# Side-chain changes in a minibinder against a GreA/GreB family elongation factor

The target is a GreA/GreB family elongation factor from Hyphomicrobiales.

Target sequence: MKRIKATATIVLLRRDQARLMQLANGWMASRPDFGDDLLAKLGAAKLVEQSDTTVQIGSTLVYASDNGENRQVTLVYPEQADIALGKVSVLTPIGSALLGRAAGDTVEVLGNDGRSRRLTIVQLVGDGNPAPQPKAA

Starting binder: SSYRRLKVRVEFDDGEIIIADGLFDKDLGILQVTLTLPDRTEKFQVPADDKNVSSKKVEDYIAARLILLGLAKNVRVRVIQ

Folding the sequences together gives this model.
């Protein structure tokens, strides 16, 4: 029998912790299961001044889902969110699950229907680095 | 990218009704709501999934977000297909 731990330690830029805690607390009233998990991750995070190996606010990454499709997203604060631009809010189940993780990590995302799915972080796209080559246009 | 377009009916305390645009992305598990007001446009994302995108739970997420943004003190929300 296997039980997956829901609150693995994440790496978090110190400059983002206070704002993320404030946002998570404000969100708690309508998202008890999501808000509790995010607050726990933020409180237990390993704080660093810089990281180019973990997903942070502003990071662009490629993930693969259980159904085999790869997708490139940029993790942002809620006010910058825009699905058409690939910008995913940290205050969503998928955004919060990706925060502080590294390439090669597999994360679980809990849906509103109570079912979880797995995503694997394939690659972090660094500043100035091109995204993985897409098919020809 | 298989988006599903929806409408979101927002009724404020004064009886004003605004129809916002919803863009549901099944892969991300996100409903993006775009609310156009006379002086600005607000865009935000809430959790959703394919079976529950018009559920009370999703509508409550949208309402809470509108309150947090300072757009309403109370609001009634319906997701319409």
């Amino acid at each position: 029998m296997k039980r997956i731990k829901a609150t693995a330690t994440i790496v978090l830029l110190r400059r983002d912790q206070a704002r993320l805690m404030q946002l998570a607390n404000g969100w708690m009233a309508s998202r008890p299961d999501f808000g509790d998990d995010l607050l726990a991750k933020l409180g237990a995070a390993k704080l660093v001044e810089q990281s180019d190996t973990t997903v942070q606010i502003g990071s662009t990454l490629v993930y693969a889902s259980d159904n085999g499709e790869n997708r490139q997203v940029t993790l942002v604060y809620p006010e910058q969110a825009d699905i058409a631009l690939g910008k995913v809010s940290v205050l969503t189940p998928i955004g919060s699950a990706l925060l502080g993780r590294a390439a090669g990590d597999t994360v679980e995302v809990l849906g509103n229907d109570g079912r979880s799915r797995r995503l694997t972080i394939v690659q972090l796209v660094g500043d100035g680095n091109p995204a993985p080559q897409p098919k020809a246009a | 990218s298989s988006y599903r377009r929806l409408k979101v009916r927002v009724e404020f305390d004064d009886g004003e009704i605004i129809i916002a645009d919803g863009l549901f992305d099944k892969d991300l598990g996100i409903l993006q709501v775009t609310l156009t007001l006379p002086d600005r446009t607000e865009k935000f994302q809430v959790p959703a999934d394919d079976k529950n995108v018009s559920s009370k739970k999703v509508e409550d997420y949208i309402a809470a977000r509108l309150i947090l943004l300072g757009l309403a003190k109370n609001v009634r929300v319906r997701v319409i297909q």

All structures here are predicted, and every outcome is computed from their interfaces rather than measured.

## 1. D25->N

The first mutant changes D25, on the binder's second strand, which forms a salt bridge with target R71 and rests against target I83. D25->N scores far below the starting design, which remains the incumbent. Asparagine only grazes those residues, and binder D27 loses its hydrogen bond to target Y63. Since the amide nearly matches aspartate in size, the missing negative charge is the likely cause.

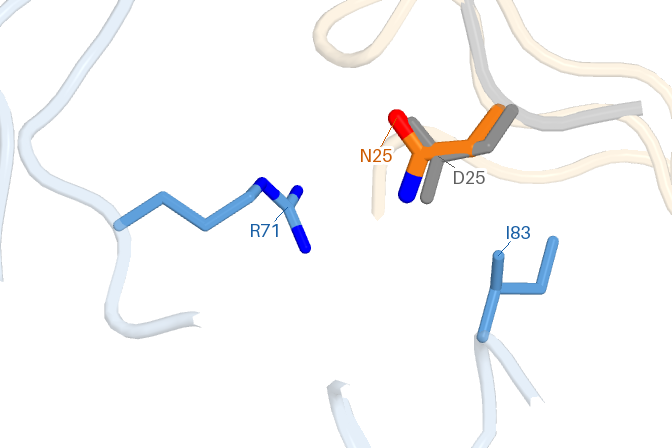
D25->N beside target R71 and I83, with the old side chain gray, the new one orange and target residues blue. In every panel, a dashed line is a polar contact in that particular model; the discussion ignores those that don't recur across predictions.

## 2. D25->H, I30->R and Y61->F

Besides D25, this mutant changes third-strand I30, which touches target I83, T92 and I94, and helix residue Y61, which lies against target R31. It is a far poorer predicted binder and cannot be placed reliably on the target. Removing an acid and forcing a charge into a largely nonpolar patch could both contribute.

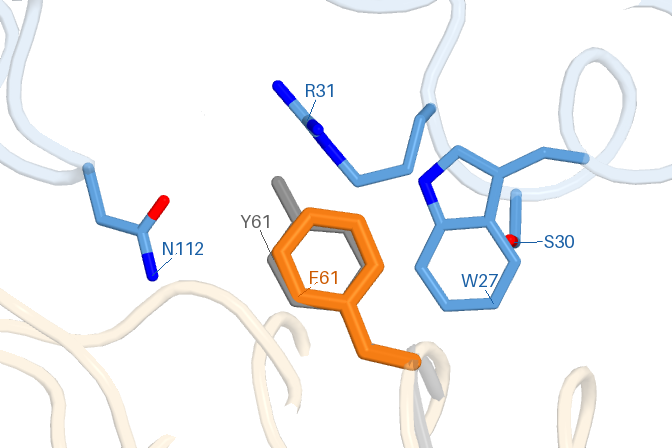
Y61->F, overlaid on the earlier design's pose, with target W27, S30, R31 and N112.

## 3. D25->F, L28->M and K51->Q

Two binder loop residues change alongside D25: L28, nestled among target Y63, R71, I83 and V88, and K51, near the similarly charged target R115. The combination is expected to reduce affinity. Phenylalanine touches target I83 but offers no salt bridge, methionine meets target R71, I83 and I94, and glutamine has no stable partner. The lost acid is again a plausible cause.

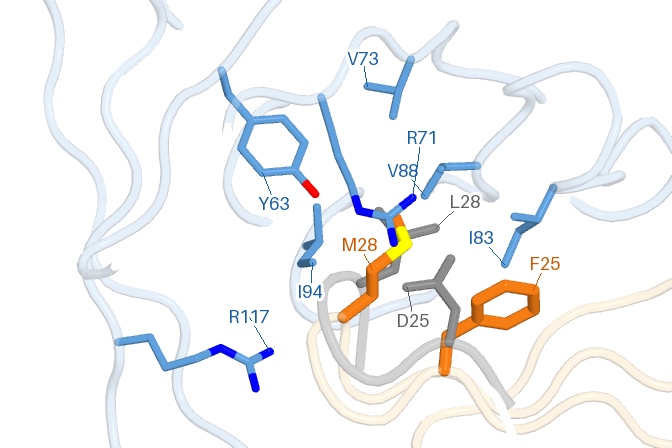
L28->M and D25->F near target Y63, R71, I83, V88 and I94.

## 4. V46->I

V46, on the binder's fourth strand, has no lasting contact with the target. V46->I is predicted to be tolerated, without displacing the incumbent. Isoleucine just brushes target R31, so the extra carbon seems to add little.

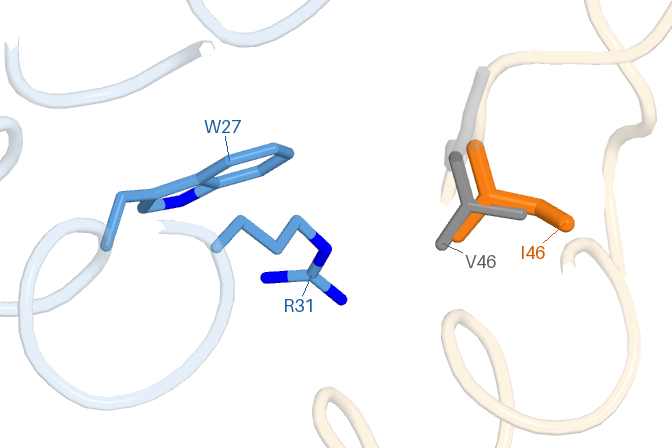
V46->I with target W27 and R31.

## 5. Q32->R

On the binder's third strand, Q32 lies against target D82 and I83 and hydrogen-bonds to the latter's backbone. Q32->R is predicted to be severely damaging. No dependable bound arrangement emerges; arginine may be too long for this close approach to the target's backbone, despite the nearby acid.

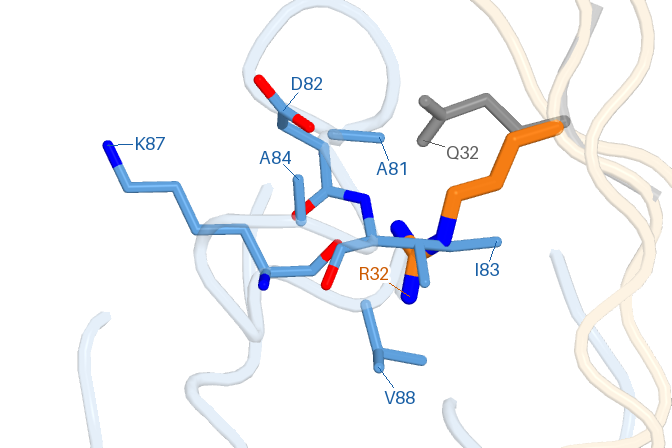
Q32->R, overlaid on the earlier design's pose, near target A81, D82 and I83.

## 6. Y61->D

This change replaces the ring of binder Y61, which leans on target R31, with a short acid. The mutant is predicted to bind more tightly and becomes the incumbent. Aspartate still touches target R31, adding a salt bridge to it and a hydrogen bond to target S30. A smaller side chain may fit this spot better, and the polar contacts may help.

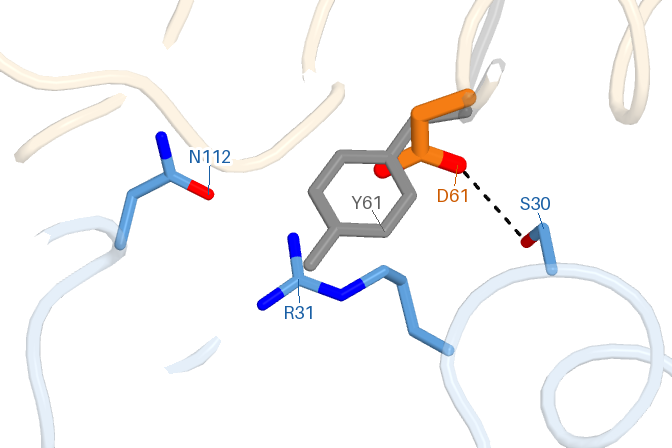
Y61->D with target S30, R31 and N112.

## 7. R65->D

One turn along the binder's helix, R65 hydrogen-bonds to the backbone of target L91. Reversing its charge gives a poorer predicted binder. Aspartate finds no regular partner, and binder D61 loses its hydrogen bond to target S30. The new side chain is probably too short and polar for the surface around target L91.

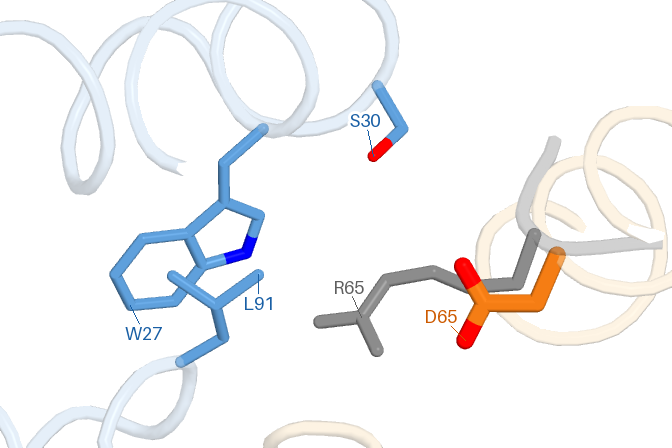
R65->D with target W27, S30 and L91.

## 8. L28->H

In the incumbent, binder L28 sits among target Y63, R71, I83, V88 and I94. L28->H is predicted to bind far more weakly. Its position on the target is uncertain, but a polar, flat ring plausibly suits this mostly hydrophobic patch less well than leucine.

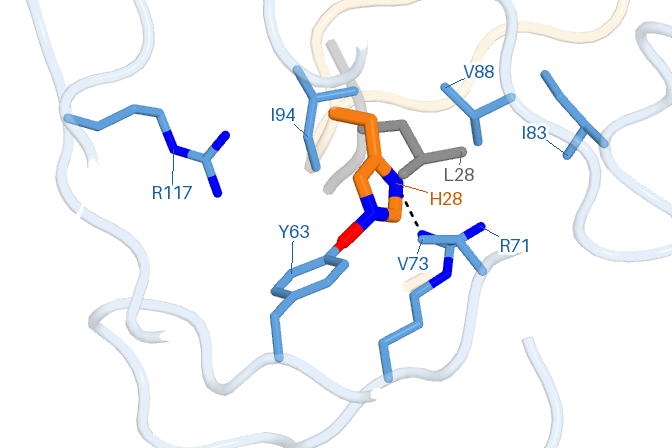
L28->H near target Y63, R71, I83, V88 and I94.

## 9. Q32->E, E42->Q and K43->N

Binder Q32 contacts target D82 and I83; on the binder's fourth strand, E42 has no stable partner and K43 forms a salt bridge with target D82. The mutant scores above the incumbent, and all three changes are carried forward. Glutamate hydrogen-bonds to the target backbone at D82 and I83, asparagine does so at A81, and glutamine skims target E79. These backbone bonds may outweigh the lost salt bridge and the closeness of two acids, although no single change can be credited.

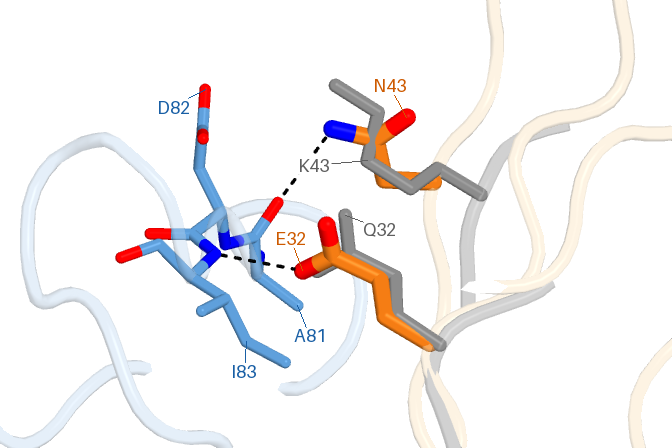
Q32->E and K43->N with target A81, D82 and I83.

## 10. D27->L, L28->I and F44->Y

Binder loop residue D27 hydrogen-bonds to target Y63 and forms salt bridges with target R71 and R117. Its neighbour L28 touches target R71 and V88, while binder F44 grazes target P78 and A81. Together the changes are predicted to be damaging. L27 retains only a backbone hydrogen bond to target R117, I28 meets target R71 and I94, and Y44 makes no lasting contact. Losing an acid between two arginines is a likely cost.

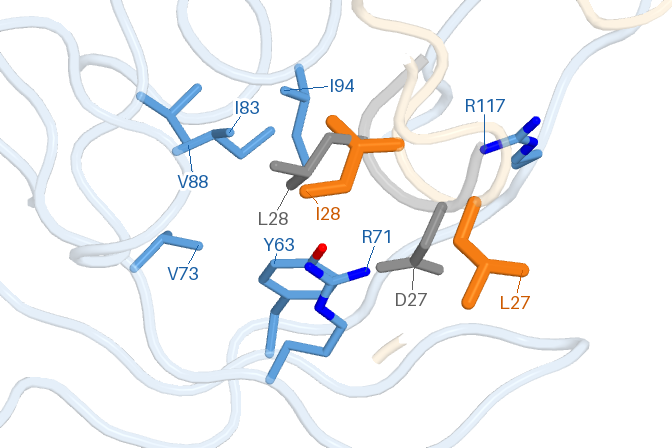
L28->I and D27->L near target Y63, R71, V88, I94 and R117.

## 11. K26->S

K26 occupies the same binder loop but does not engage the target. K26->S scores about level with the incumbent and is not kept. Serine is equally unengaged, suggesting that this side chain matters little.

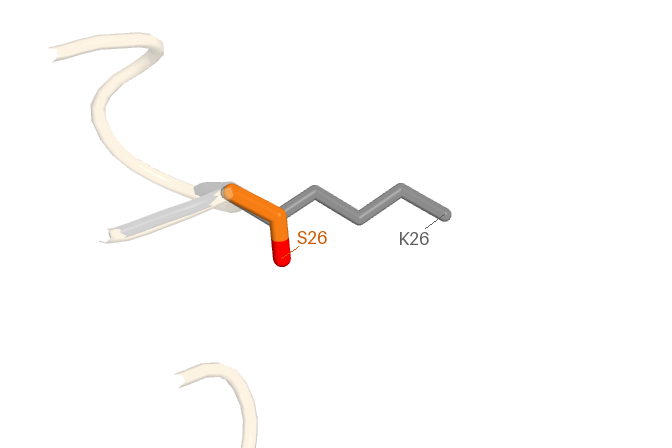
K26->S, with no target residue close enough to draw.

## 12. K57->E, D61->L and L69->I

On the binder's helix, K57 touches target R31 and hydrogen-bonds to the backbone of target N112, D61 contacts target S30 and R31, and L69 brushes target E79. This mutant is expected to reduce affinity sharply. Glutamate scarcely reaches target N112, leucine keeps only the R31 contact, and isoleucine has no partner. Binder P47 and D49 also lose contacts with target N112, so a loosened hold on that loop may be responsible.

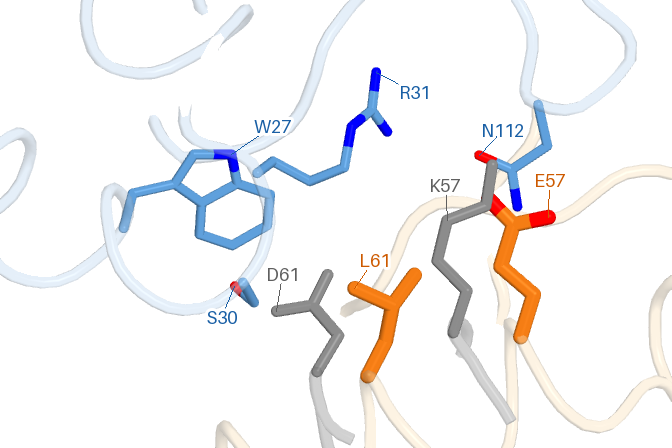
D61->L and K57->E with target W27, S30, R31 and N112.

## 13. A48->S, D61->N and L68->W

Binder loop residue A48 lightly touches target N112, while on the binder's helix D61 hydrogen-bonds to target S30 and L68 skims target L23 and L91. The result is a much poorer predicted binder. Serine stays marginal, asparagine touches target R31 without bonding to S30, and tryptophan presses against target L23 and G26. The added bulk may shift the helix, but the contacts do not single out a cause.

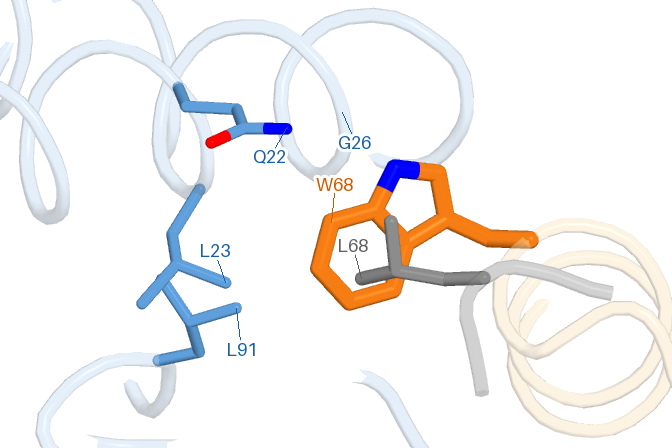
L68->W with target Q22, L23, G26 and L91.

## 14. R65->M

Binder R65 now rests against target L91. R65->M is expected to enhance affinity and joins the incumbent. Methionine touches both W27 and L91 of the target; binder D61 and A64 also gain contact with W27, and binder L68 with target L23. A long, uncharged side chain probably seats the helix better on this hydrophobic surface, consistent with the poorer result for aspartate.

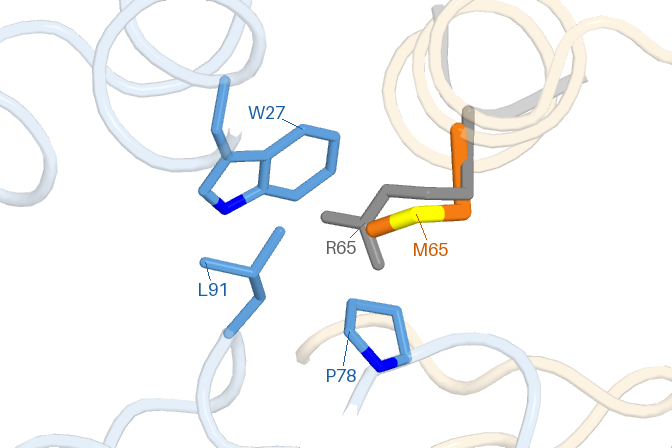
R65->M with target W27, P78 and L91.

## 15. L23->F, P47->N and L69->K

The binder's own L23, on its second strand, touches target I83; its fourth-strand P47 fits against target R31, P93 and N112; and its L69 grazes target P78 and E79. The mutant scores far below the incumbent. Phenylalanine keeps the I83 contact, and lysine has no stable partner. Asparagine retains target P93 and makes a backbone hydrogen bond to N112, but leaves R31. Loss of proline's compact packing is one possible explanation.

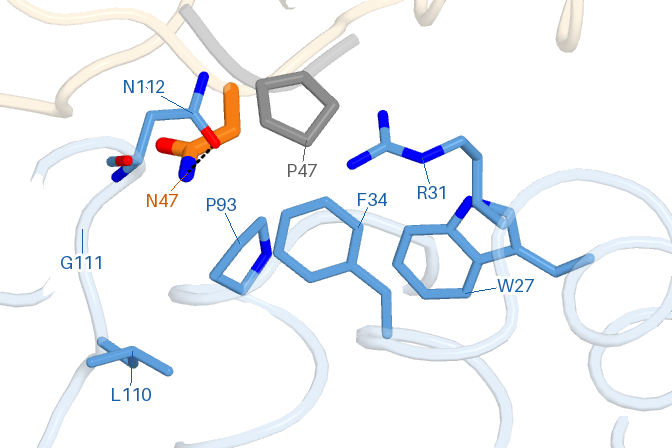
P47->N near target R31, F34, P93 and N112.

## 16. D61->L

Binder D61 now touches target W27, hydrogen-bonds to target S30 and forms a salt bridge with target R31. On its own, D61->L is predicted to be tolerated, and the incumbent stays. Leucine lies against target W27 and R31, so nonpolar packing apparently compensates for the polar bonds. This casts suspicion on the other changes in mutant 12, although that design lacks M65.

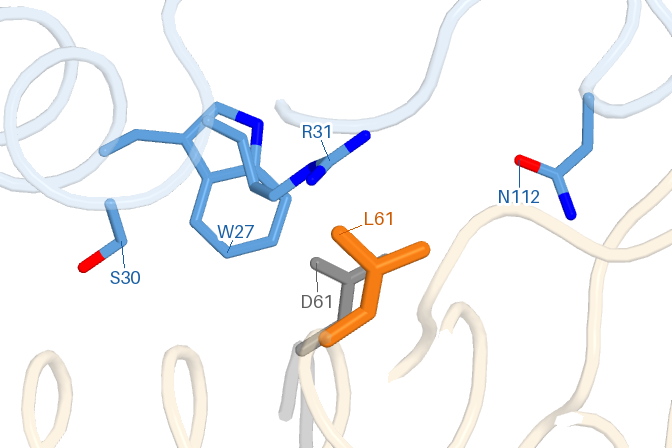
D61->L with target W27, S30 and R31.

## The resulting design and what the predictions favor

The best design carries Q32->E, E42->Q, K43->N, Y61->D and R65->M. It is a far better predicted binder than the start, with a confidently modelled interface.

Final binder: SSYRRLKVRVEFDDGEIIIADGLFDKDLGILEVTLTLPDRTQNFQVPADDKNVSSKKVEDDIAAMLILLGLAKNVRVRVIQ

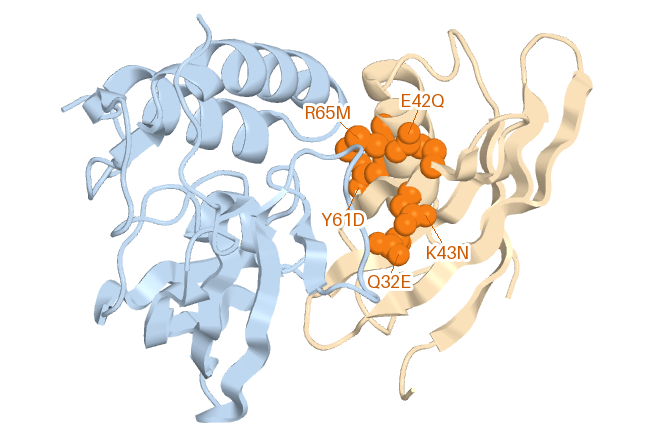
The final complex, with the target pale blue, the binder pale orange and side chains that differ from the start as orange spheres.

Around target R71, the predictions favor aspartate at binder position 25 and leucine at 28. Combined changes suggest, less firmly, keeping aspartate at 27 and a nonpolar residue at 30. Along the target loop from E79 to I83, they favor side chains that hydrogen-bond to its backbone, supplied as a set by binder E32, Q42 and N43. Binder Q45 extends this bonding to target K87 and S89, while binder P47 and D49 hold target N112, though none of these is tested alone.

On the binder's helix, the predictions favor a long hydrophobic residue at 65, facing target W27 and L91. At 61, aspartate scores above tyrosine, and leucine serves about equally once M65 is present. The changes to avoid are neutralizing binder position 25, or placing histidine at 28, arginine at 32 or aspartate at 65.